Designing an antibody Fv against a VRR-NUC domain-containing protein

The starting design is an antibody Fv that sits across helices, strands and loops of its target, a VRR-NUC domain-containing protein from Bacteroidota.

Starting design: VH: QVQLTESGPGLVAPSQSLSITCTVSGFSLIDNLIHWVRQPPGKGLEWLVVIFVGGNALYNSALKSRLSISKDNSKSQVFLKMNSLQTDDTAMYYCARDPQLEYWGQGTTLTVSS VL: DIELTQSPATLSVTPGDSVSLSCRASQSVGRQLHWYQQKSHESPRLLIKYVTKSLSGIPSRFSGSGSGTDFTLSINSVETEDFGMYFCQQALFSPFTFGGGTKLEIK

Target: MKSLEGKLQTECFKWFRYAYPKYKKLFYAIPNGGSRNKIEAKNLKLQGVVPGVSDTCLAVPRNGYHGLYIEFKYGKNDLSDDQEEFLDEVKKQGYATAVVWTFDEFEKVITEYLK

Predicted structure:
């Protein structure tokens, strides 16, 4: 079952792939959520899943940045402490970061980043 | 305690170069990035540059041709250089630590005057 | 560049009044909007990060709200120590521009 946040992310990926086919394989999701049983969650942590990692990454350097991480949100949902911490850490390393609640915000972020 | 201290020449003639140093303590430049921000007298804040932990930088595009930034991690120092100074470069110059510029130095005043 | 327009330029108030300071961005910055206070002859001080998240030690009378392009810093029951300049800053893309500031002064 897809959440409203997941539906937004799906529509954003559909648009991205039509608008920037050249970068199709360089914009990807980072699975870091969903319901898990206790054993599966422990195994994912041992395999390197990190709390707060952003939902997506664009692995295209631009304008002095090494790449772009995007966190998707829906409605009144906001950054968790883990998500904020991750964004702060990747900024230190030279990545751009964004948080988007709507398709229009996503489109603007991508078009500005890739200018 | 986290501290940043700016030092610079104070008074410089037009067309000369500025060199200011940010000396930090209580944290490492290997793990933290530094911004420079300036404030002309009685005016607002202008972001200038950030140097990332890896040593690469982003510059304010309006000033990029005149600015350079570097650092020496072992000396805990960040160096800002600005060429071709004009009178409107007169300002207080601050260094500040990201994220979100929580820690600022006290600033150093630069006056560009004949 | 992303422009930030702060209004009003000056707010003259009596201690005890509640105020709202506006910051409007020329394009959406999402939640990457921070608020700073600067008192006379002092360095800026970070008050609120990511629109709503107060720093440790910031009085609870300070709060932030907004999203996208329109943001507000609210000060509930202004105290004499609150007079000074207030700046917003966007941190979405460089240059990481500041607004022009709002001066909060005693009436």
């Amino acid at each position: 079952m897809k959440s409203l946040e997941g539906k937004l992310q799906t529509e954003c990926f559909k648009w991205f792939r039509y608008a920037y086919p050249k970068y199709k394989k360089l914009f990807y999701a980072i699975p870091n959520g969903g319901s898990r049983n206790k054993i599966e969650a422990k195994n994912l942590k041992l395999q390197g899943v990190v709390p707060g990692v952003s939902d997506t990454c664009l692995a295209v350097p631009r304008n002095g940045y090494h790449g772009l991480y995007i966190e998707f949100k829906y409605g009144k949902n906001d950054l968790s402490d883990d998500q904020e911490e991750f964004l702060d850490e990747v900024k230190k390393q030279g990545y751009a970061t964004a948080v988007v609640w709507t398709f229009d915000e996503f489109e603007k972020v991508i078009t500005e980043y890739l200018k | 305690q986290v501290q940043l201290t700016e030092s610079g020449p104070g008074l410089v003639a037009p067309s000369q170069s500025l060199s200011i140093t940010c000396t930090v303590s209580g944290f490492s430049l290997i793990d933290n990035l530094i911004h420079w921000v300036r404030q002309p007298p009685g005016k607002g804040l202008e972001w200038l540059v950030v140097i990332f932990v890896g040593g690469n930088a982003l510059y304010n595009s309006a000033l990029k041709s005149r600015l350079s930034i570097s650092k020496d991690n072992s000396k805990s120092q960040v160096f800002l250089k600005m060429n071709s100074l004009q009178t409107d470069d007169t300002a207080m110059y601050y260094c500040a630590r990201d994220p979100q510029l929580e820690y600022w130095g006290q600033g150093t005043t630069l006056t560009v005057s004949s | 560049d992303i422009e930030l327009t702060q209004s009003p330029a000056t707010l003259s108030v009596t201690p005890g009044d509640s105020v709202s300071l506006s910051c409007r961005a020329s394009q959406s910055v999402g939640r990457q909007l921070h608020w700073y206070q600067q008192k006379s002859h002092e360095s800026p001080r970070l008050l609120i990060k990511y629109v709503t998240k107060s720093l440790s030690g910031i009085p609870s009378r300070f709060s932030g709200s907004g999203s996208g392009t329109d943001f507000t810093l609210s000060i509930n029951s202004v105290e004499t120590e609150d007079f000074g300049m207030y700046f917003c800053q966007q941190a979405l893309f460089s240059p990481f521009t500041f607004g022009g500031g709002t001066k909060l002064e005693i009436k």

Heavy and light chain residues carry the prefixes H: and L:, and target residues have none. Numbering runs sequentially along each chain. The heavy loops gather around Asp88, Lys92 and Tyr65, while the light chain reaches from Asp78 and Glu84 across the Thr97 strand to Tyr113. Every structure and binding outcome here is computed, not measured. Each mutant is compared with the template, the best design so far.

1. Problem: Is the L:Gln32 to Arg mutant predicted to bind less or more avidly than the template? Solution: Far less avidly. In CDR-L1, the glutamine hydrogen-bonds to Thr97, including its backbone. The mutant cannot be placed reliably, but a long cation may be unwelcome near Lys91.

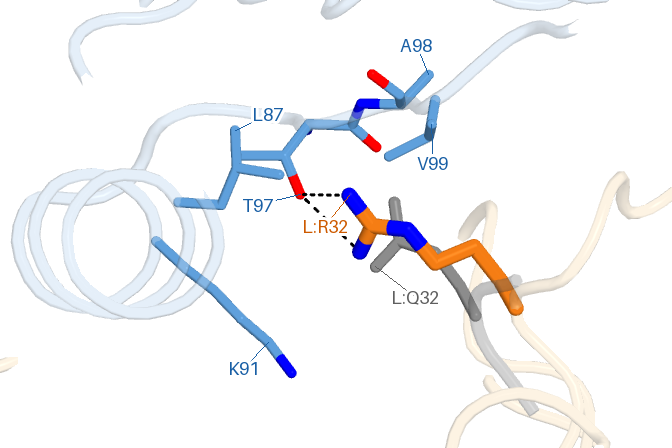
L:Gln32 to Arg near Lys91 and Thr97, with the old side chain gray, the new one orange and target residues blue. These views use one predicted model apiece and draw its polar contacts as dashes; the text goes by what most predictions agree on, which may be fewer bonds.

2. Problem: Identify the impact of L:Arg31 to Pro, L:Lys49 to Arg and L:Ala91 to Leu. Solution: Predicted binding strength falls sharply. In the template, L:Arg31 pairs with Asp78 and rests on Trp101, framework L:Lys49 pairs with Glu84, and L:Ala91 makes no lasting contact. No dependable pose emerges. Proline removes a charge and may distort CDR-L1, though no single change can be blamed.

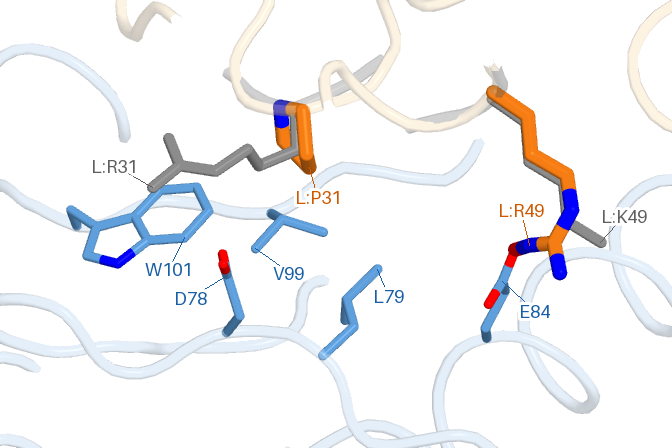
L:Arg31 to Pro and L:Lys49 to Arg, with Asp78, Glu84 and Trp101.

3. Problem: Is H:Asn32 to Asp an upgrade? Solution: No, a predicted downgrade. The CDR-H1 asparagine only grazes Lys92, whereas aspartate forms a salt bridge with it. That apparently favorable contact does not explain the result.

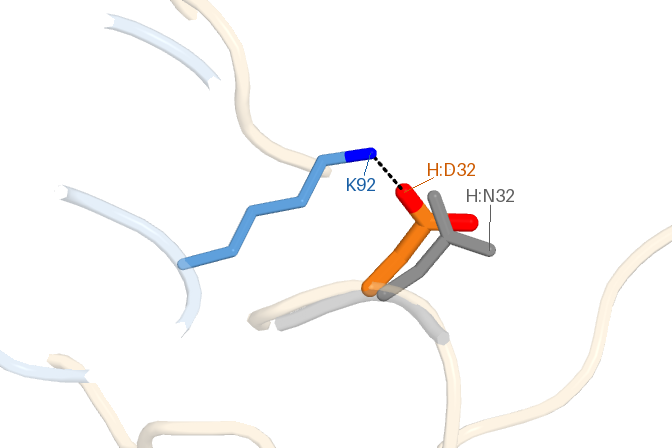
H:Asn32 to Asp beside Lys92.

4. Problem: Should L:Gln32 to Lys be considered a downgrade? Solution: Yes, a large predicted downgrade. The amide that bonds to Thr97 is gone, and the pose becomes uncertain. Lysine and arginine fare alike, suggesting that positive charge suits this spot poorly.

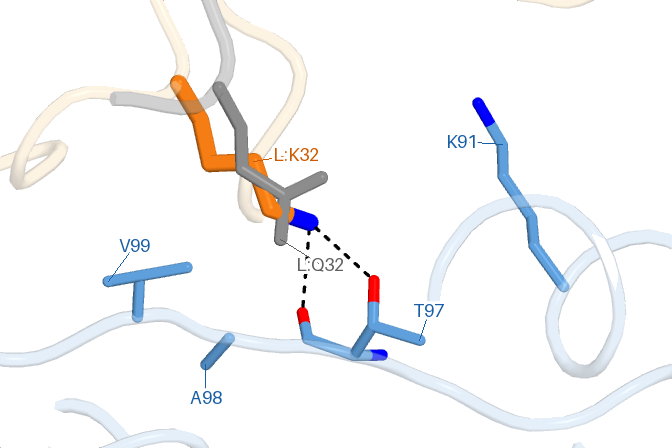
L:Gln32 to Lys near Lys91 and Thr97.

5. Problem: With L:Tyr50 to Ile and L:Ala91 to Pro, is the Fv expected to bind less or more avidly? Solution: Much less avidly. The CDR-L2 tyrosine lies against Leu79 and Glu84 and hydrogen-bonds to Asp88, while the mutant finds no convincing placement. Isoleucine lacks the ring and hydroxyl, and proline could reshape CDR-L3, so either may be responsible.

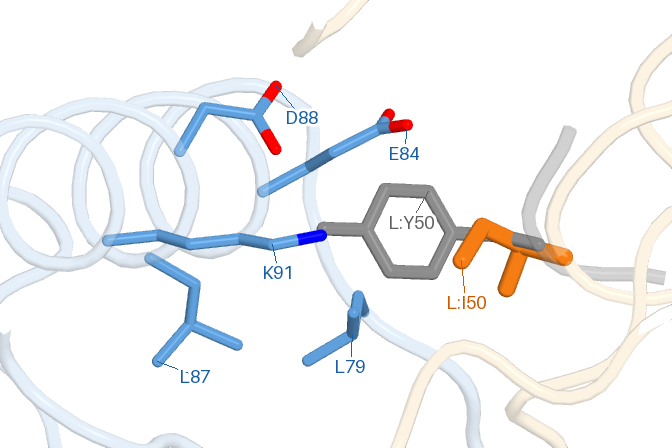
L:Tyr50 to Ile, with Leu79, Glu84 and Asp88.

6. Problem: Identify the impact of H:Leu58 to Val, L:Ser28 to Arg and L:Lys53 to His. Solution: Modelled binding strength decreases. Valine keeps the packing against Gly64 and Tyr65, and arginine reaches Trp101 and turns a faint contact with Glu105 into a salt bridge. Histidine, however, gives up the lysine's bonds to Glu84 and the Leu79 backbone. Contacts with Thr97, Tyr113 and Tyr65 also lapse elsewhere, so the losses may outweigh the gains.

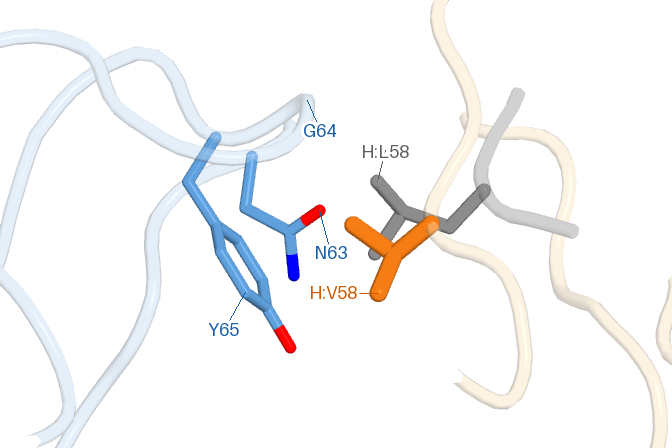
H:Leu58 to Val beside Gly64 and Tyr65.

7. Problem: Is H:Val53 to Ser an upgrade? Solution: No, a steep predicted downgrade. This CDR-H2 valine nestles against Lys92 and Gln93, with a backbone hydrogen bond to Lys92. Serine yields no trustworthy pose, perhaps because nonpolar packing helps seat the loop.

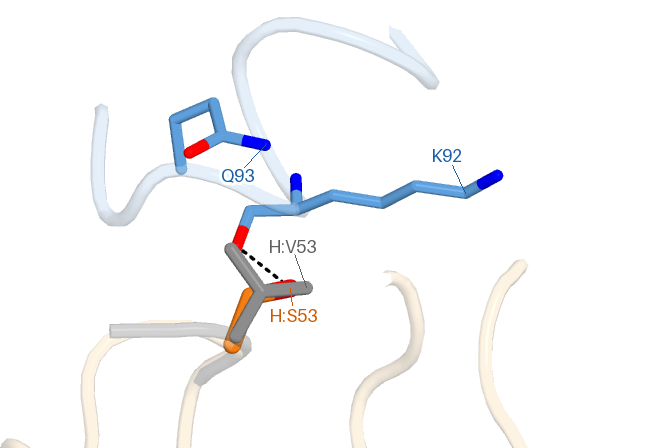
H:Val53 to Ser beside Lys92 and Gln93.

8. Problem: Should H:Gly54 to Asp be considered a downgrade? Solution: No, a predicted upgrade. Glycine has no stable contact, whereas aspartate reaches from CDR-H2 to hydrogen-bond with His66. This seems to outweigh the loss of bonds from H:Val53 and L:Lys53 to the target backbone. The mutant becomes the template.

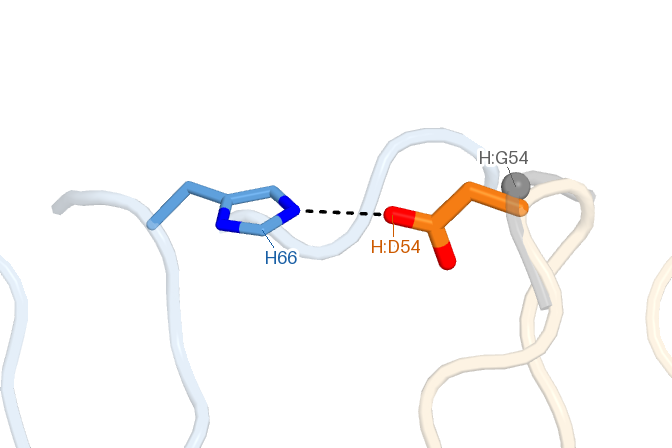
H:Gly54 to Asp beside His66.

9. Problem: With H:Asn32 to Asp and L:Arg31 to Trp, is binding predicted to be less or more avid? Solution: Less avid. Aspartate again pairs with Lys92. Tryptophan lies against Val99 and Trp101 but forfeits the arginine's salt bridge to Asp78. Since the aspartate is unfavorable alone in mutant 3, the tryptophan's share is unclear.

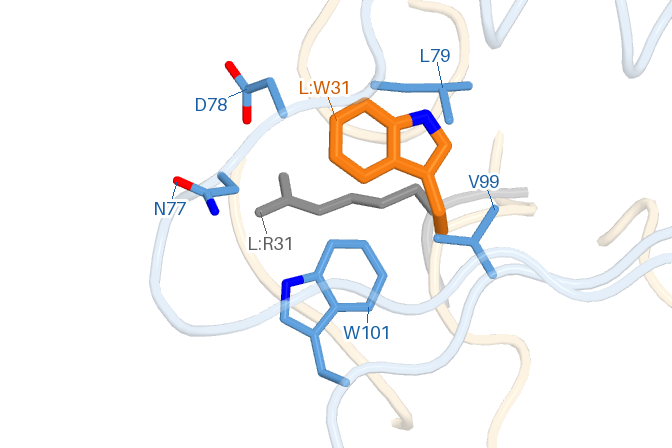
L:Arg31 to Trp, with Asp78, Val99 and Trp101.

10. Problem: Identify the impact of L:Gln32 to Asp and L:Ser94 to Ala. Solution: Predicted binding strength increases. Aspartate trades hydrogen bonding to Thr97 for a salt bridge with Lys91, which fits the poor showing of cations here. In CDR-L3, alanine keeps the bond to Tyr65, which uses the binder's backbone and needs no hydroxyl. Neither change is tested alone, and both enter the template.

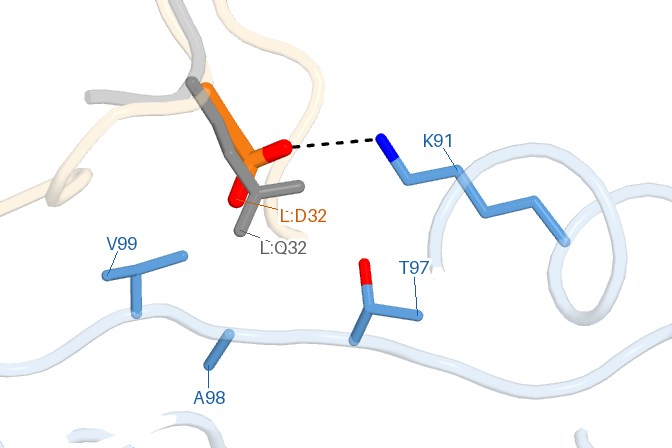
L:Gln32 to Asp near Lys91 and Thr97.

11. Problem: Is H:Val53 to Glu an upgrade? Solution: No, a computed downgrade. Glutamate hydrogen-bonds to Gln93 but loses the valine's packing against Lys92 and Gln93. As with serine, a polar group seems a poor substitute for compact nonpolar bulk.

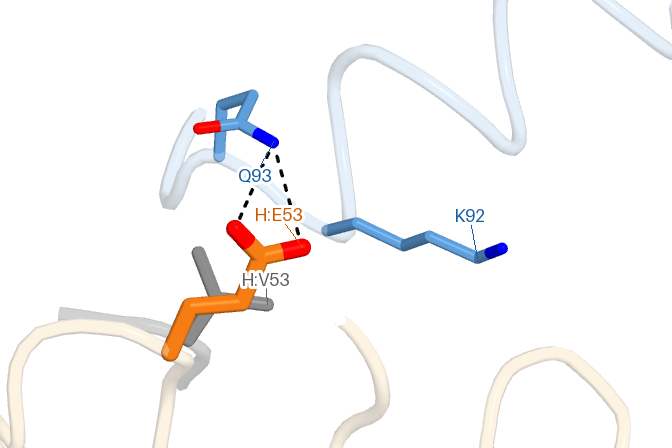
H:Val53 to Glu beside Lys92 and Gln93.

12. Problem: Should the combination of H:Asn32 to Asp, H:Gln100 to Arg and L:Gly30 to Ile be considered a downgrade? Solution: No, a predicted upgrade. In CDR-H3, arginine replaces a hydrogen bond to Asp88 with salt bridges to Glu84 and Asp88, despite the nearby positive Lys91. Isoleucine settles against Trp101 and Glu105, where glycine offers almost no surface, and aspartate pairs with Lys92. Packing around Lys91 grows, although L:Arg31 loses its bridge to Asp78 and L:Tyr50 its bond to Asp88. The credit cannot be divided, and all three changes enter the template.

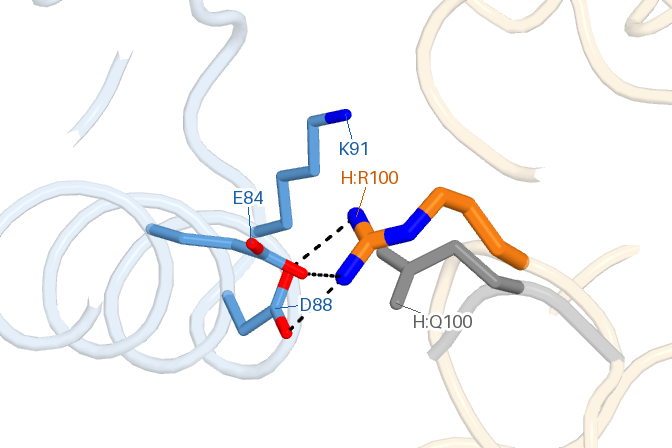
H:Gln100 to Arg, with Glu84, Asp88 and Lys91.

13. Problem: With H:Leu33 to Trp and H:Asp54 to Gln, is the Fv expected to bind less or more avidly? Solution: Far less avidly. Tryptophan extends the leucine's Lys92 contact to Lys91, while glutamine bonds to Gln93 instead of His66. H:Pro99 leaves Lys91, and H:Asn56 loses its bond to Gly64. Crowding by the large ring, a loosened CDR-H2, or both could be responsible.

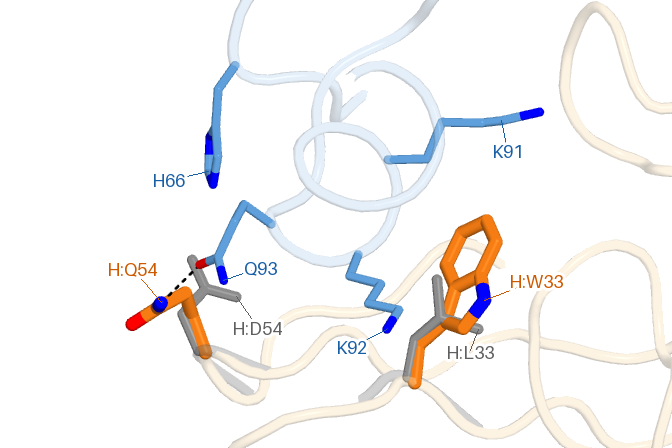
H:Leu33 to Trp and H:Asp54 to Gln, with His66, Lys91, Lys92 and Gln93.

14. Problem: Identify the impact of H:Asp32 to Asn and L:Phe93 to Glu. Solution: Computed binding strength drops greatly. The CDR-L3 phenylalanine sits among Tyr65, Ala96, Glu112 and Tyr113. Glutamate abandons that packing and brings negative charge close to Glu112, while asparagine gives up the Lys92 salt bridge. Charging a largely nonpolar patch is a plausible cause, though it is not tested separately.

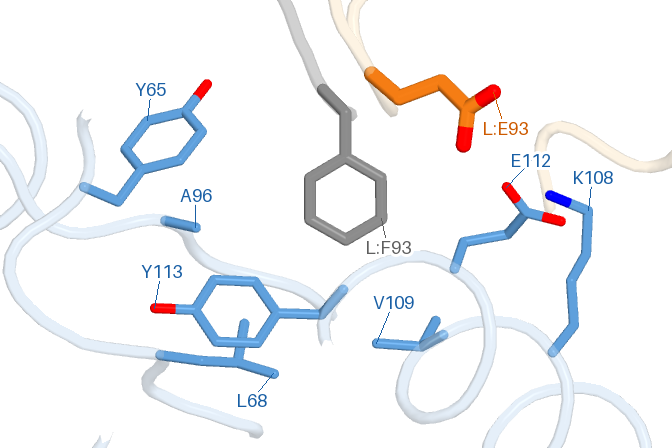
L:Phe93 to Glu among Tyr65, Ala96, Glu112 and Tyr113.

15. Problem: Are L:Asp32 to Tyr, L:Lys49 to Tyr and L:Leu92 to Asn together an upgrade? Solution: No, a large predicted downgrade. L:Tyr32 touches Ala98 and bonds to the Val99 backbone but surrenders the Lys91 salt bridge. L:Tyr49 merely brushes Glu84, the lysine's charge partner, and L:Asn92 loses the leucine's contact with Ala98. Any of these losses could contribute.

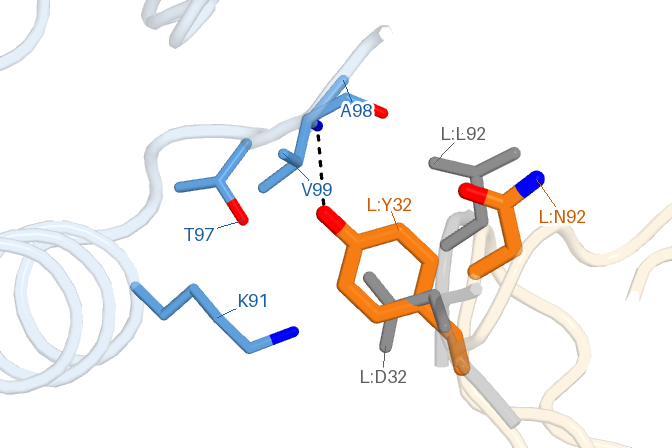
L:Asp32 to Tyr and L:Leu92 to Asn, with Lys91, Ala98 and Val99.

16. Problem: Should H:Arg100 to Gly with L:Arg31 to Lys be considered a downgrade? Solution: Yes, a predicted downgrade. Lysine preserves the contact with Trp101, but glycine has no side chain to reach Glu84 or Asp88. The lost salt bridges are the likelier cause, although the changes come together.

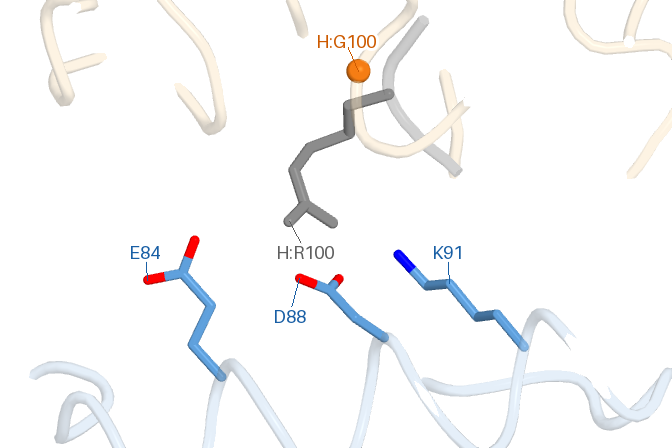
H:Arg100 to Gly, with Glu84, Asp88 and Lys91.

The best design is mutant 12, predicted to bind far better than the start, with a confidently modelled interface. It carries H:Asp32, H:Asp54, H:Arg100, L:Ile30, L:Asp32 and L:Ala94.

Final design: VH: QVQLTESGPGLVAPSQSLSITCTVSGFSLIDDLIHWVRQPPGKGLEWLVVIFVDGNALYNSALKSRLSISKDNSKSQVFLKMNSLQTDDTAMYYCARDPRLEYWGQGTTLTVSS VL: DIELTQSPATLSVTPGDSVSLSCRASQSVIRDLHWYQQKSHESPRLLIKYVTKSLSGIPSRFSGSGSGTDFTLSINSVETEDFGMYFCQQALFAPFTFGGGTKLEIK

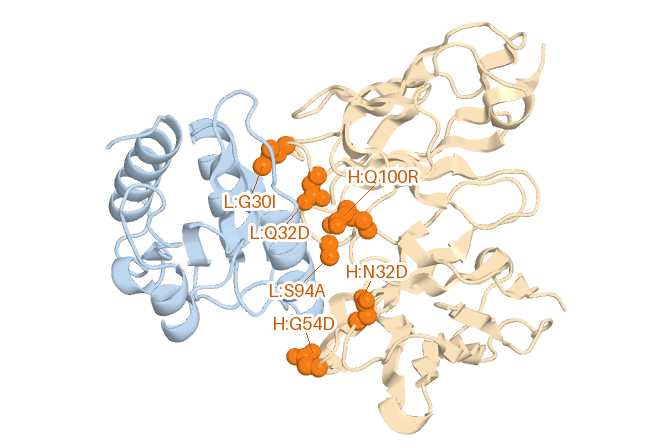
The final complex, with the target pale blue, the binder pale orange and side chains that differ from the start as orange spheres.

The predictions favor a binder that complements the charges along the target's helix: H:Arg100, L:Lys49 and L:Lys53 at the acidic patch of Glu84 and Asp88, and L:Asp32 at Lys91. H:Asp32 pairs with Lys92 but is unfavorable when introduced alone, so a new salt bridge is no guarantee. The one gain traced to a single change is H:Asp54, which bonds to His66.

They also favor nonpolar or aromatic packing: H:Val53 against Lys92 and Gln93, L:Phe93 by Tyr65 and Tyr113, L:Tyr50 on Leu79, L:Leu92 on Ala98 and L:Ile30 on Trp101. They argue most directly against cations at L:32 and polar replacements for H:Val53. On the weaker evidence of combined changes, they also discourage an acid at L:93, a bulky ring at H:33, prolines at L:31 or L:91, and removing the positive charges around Glu84.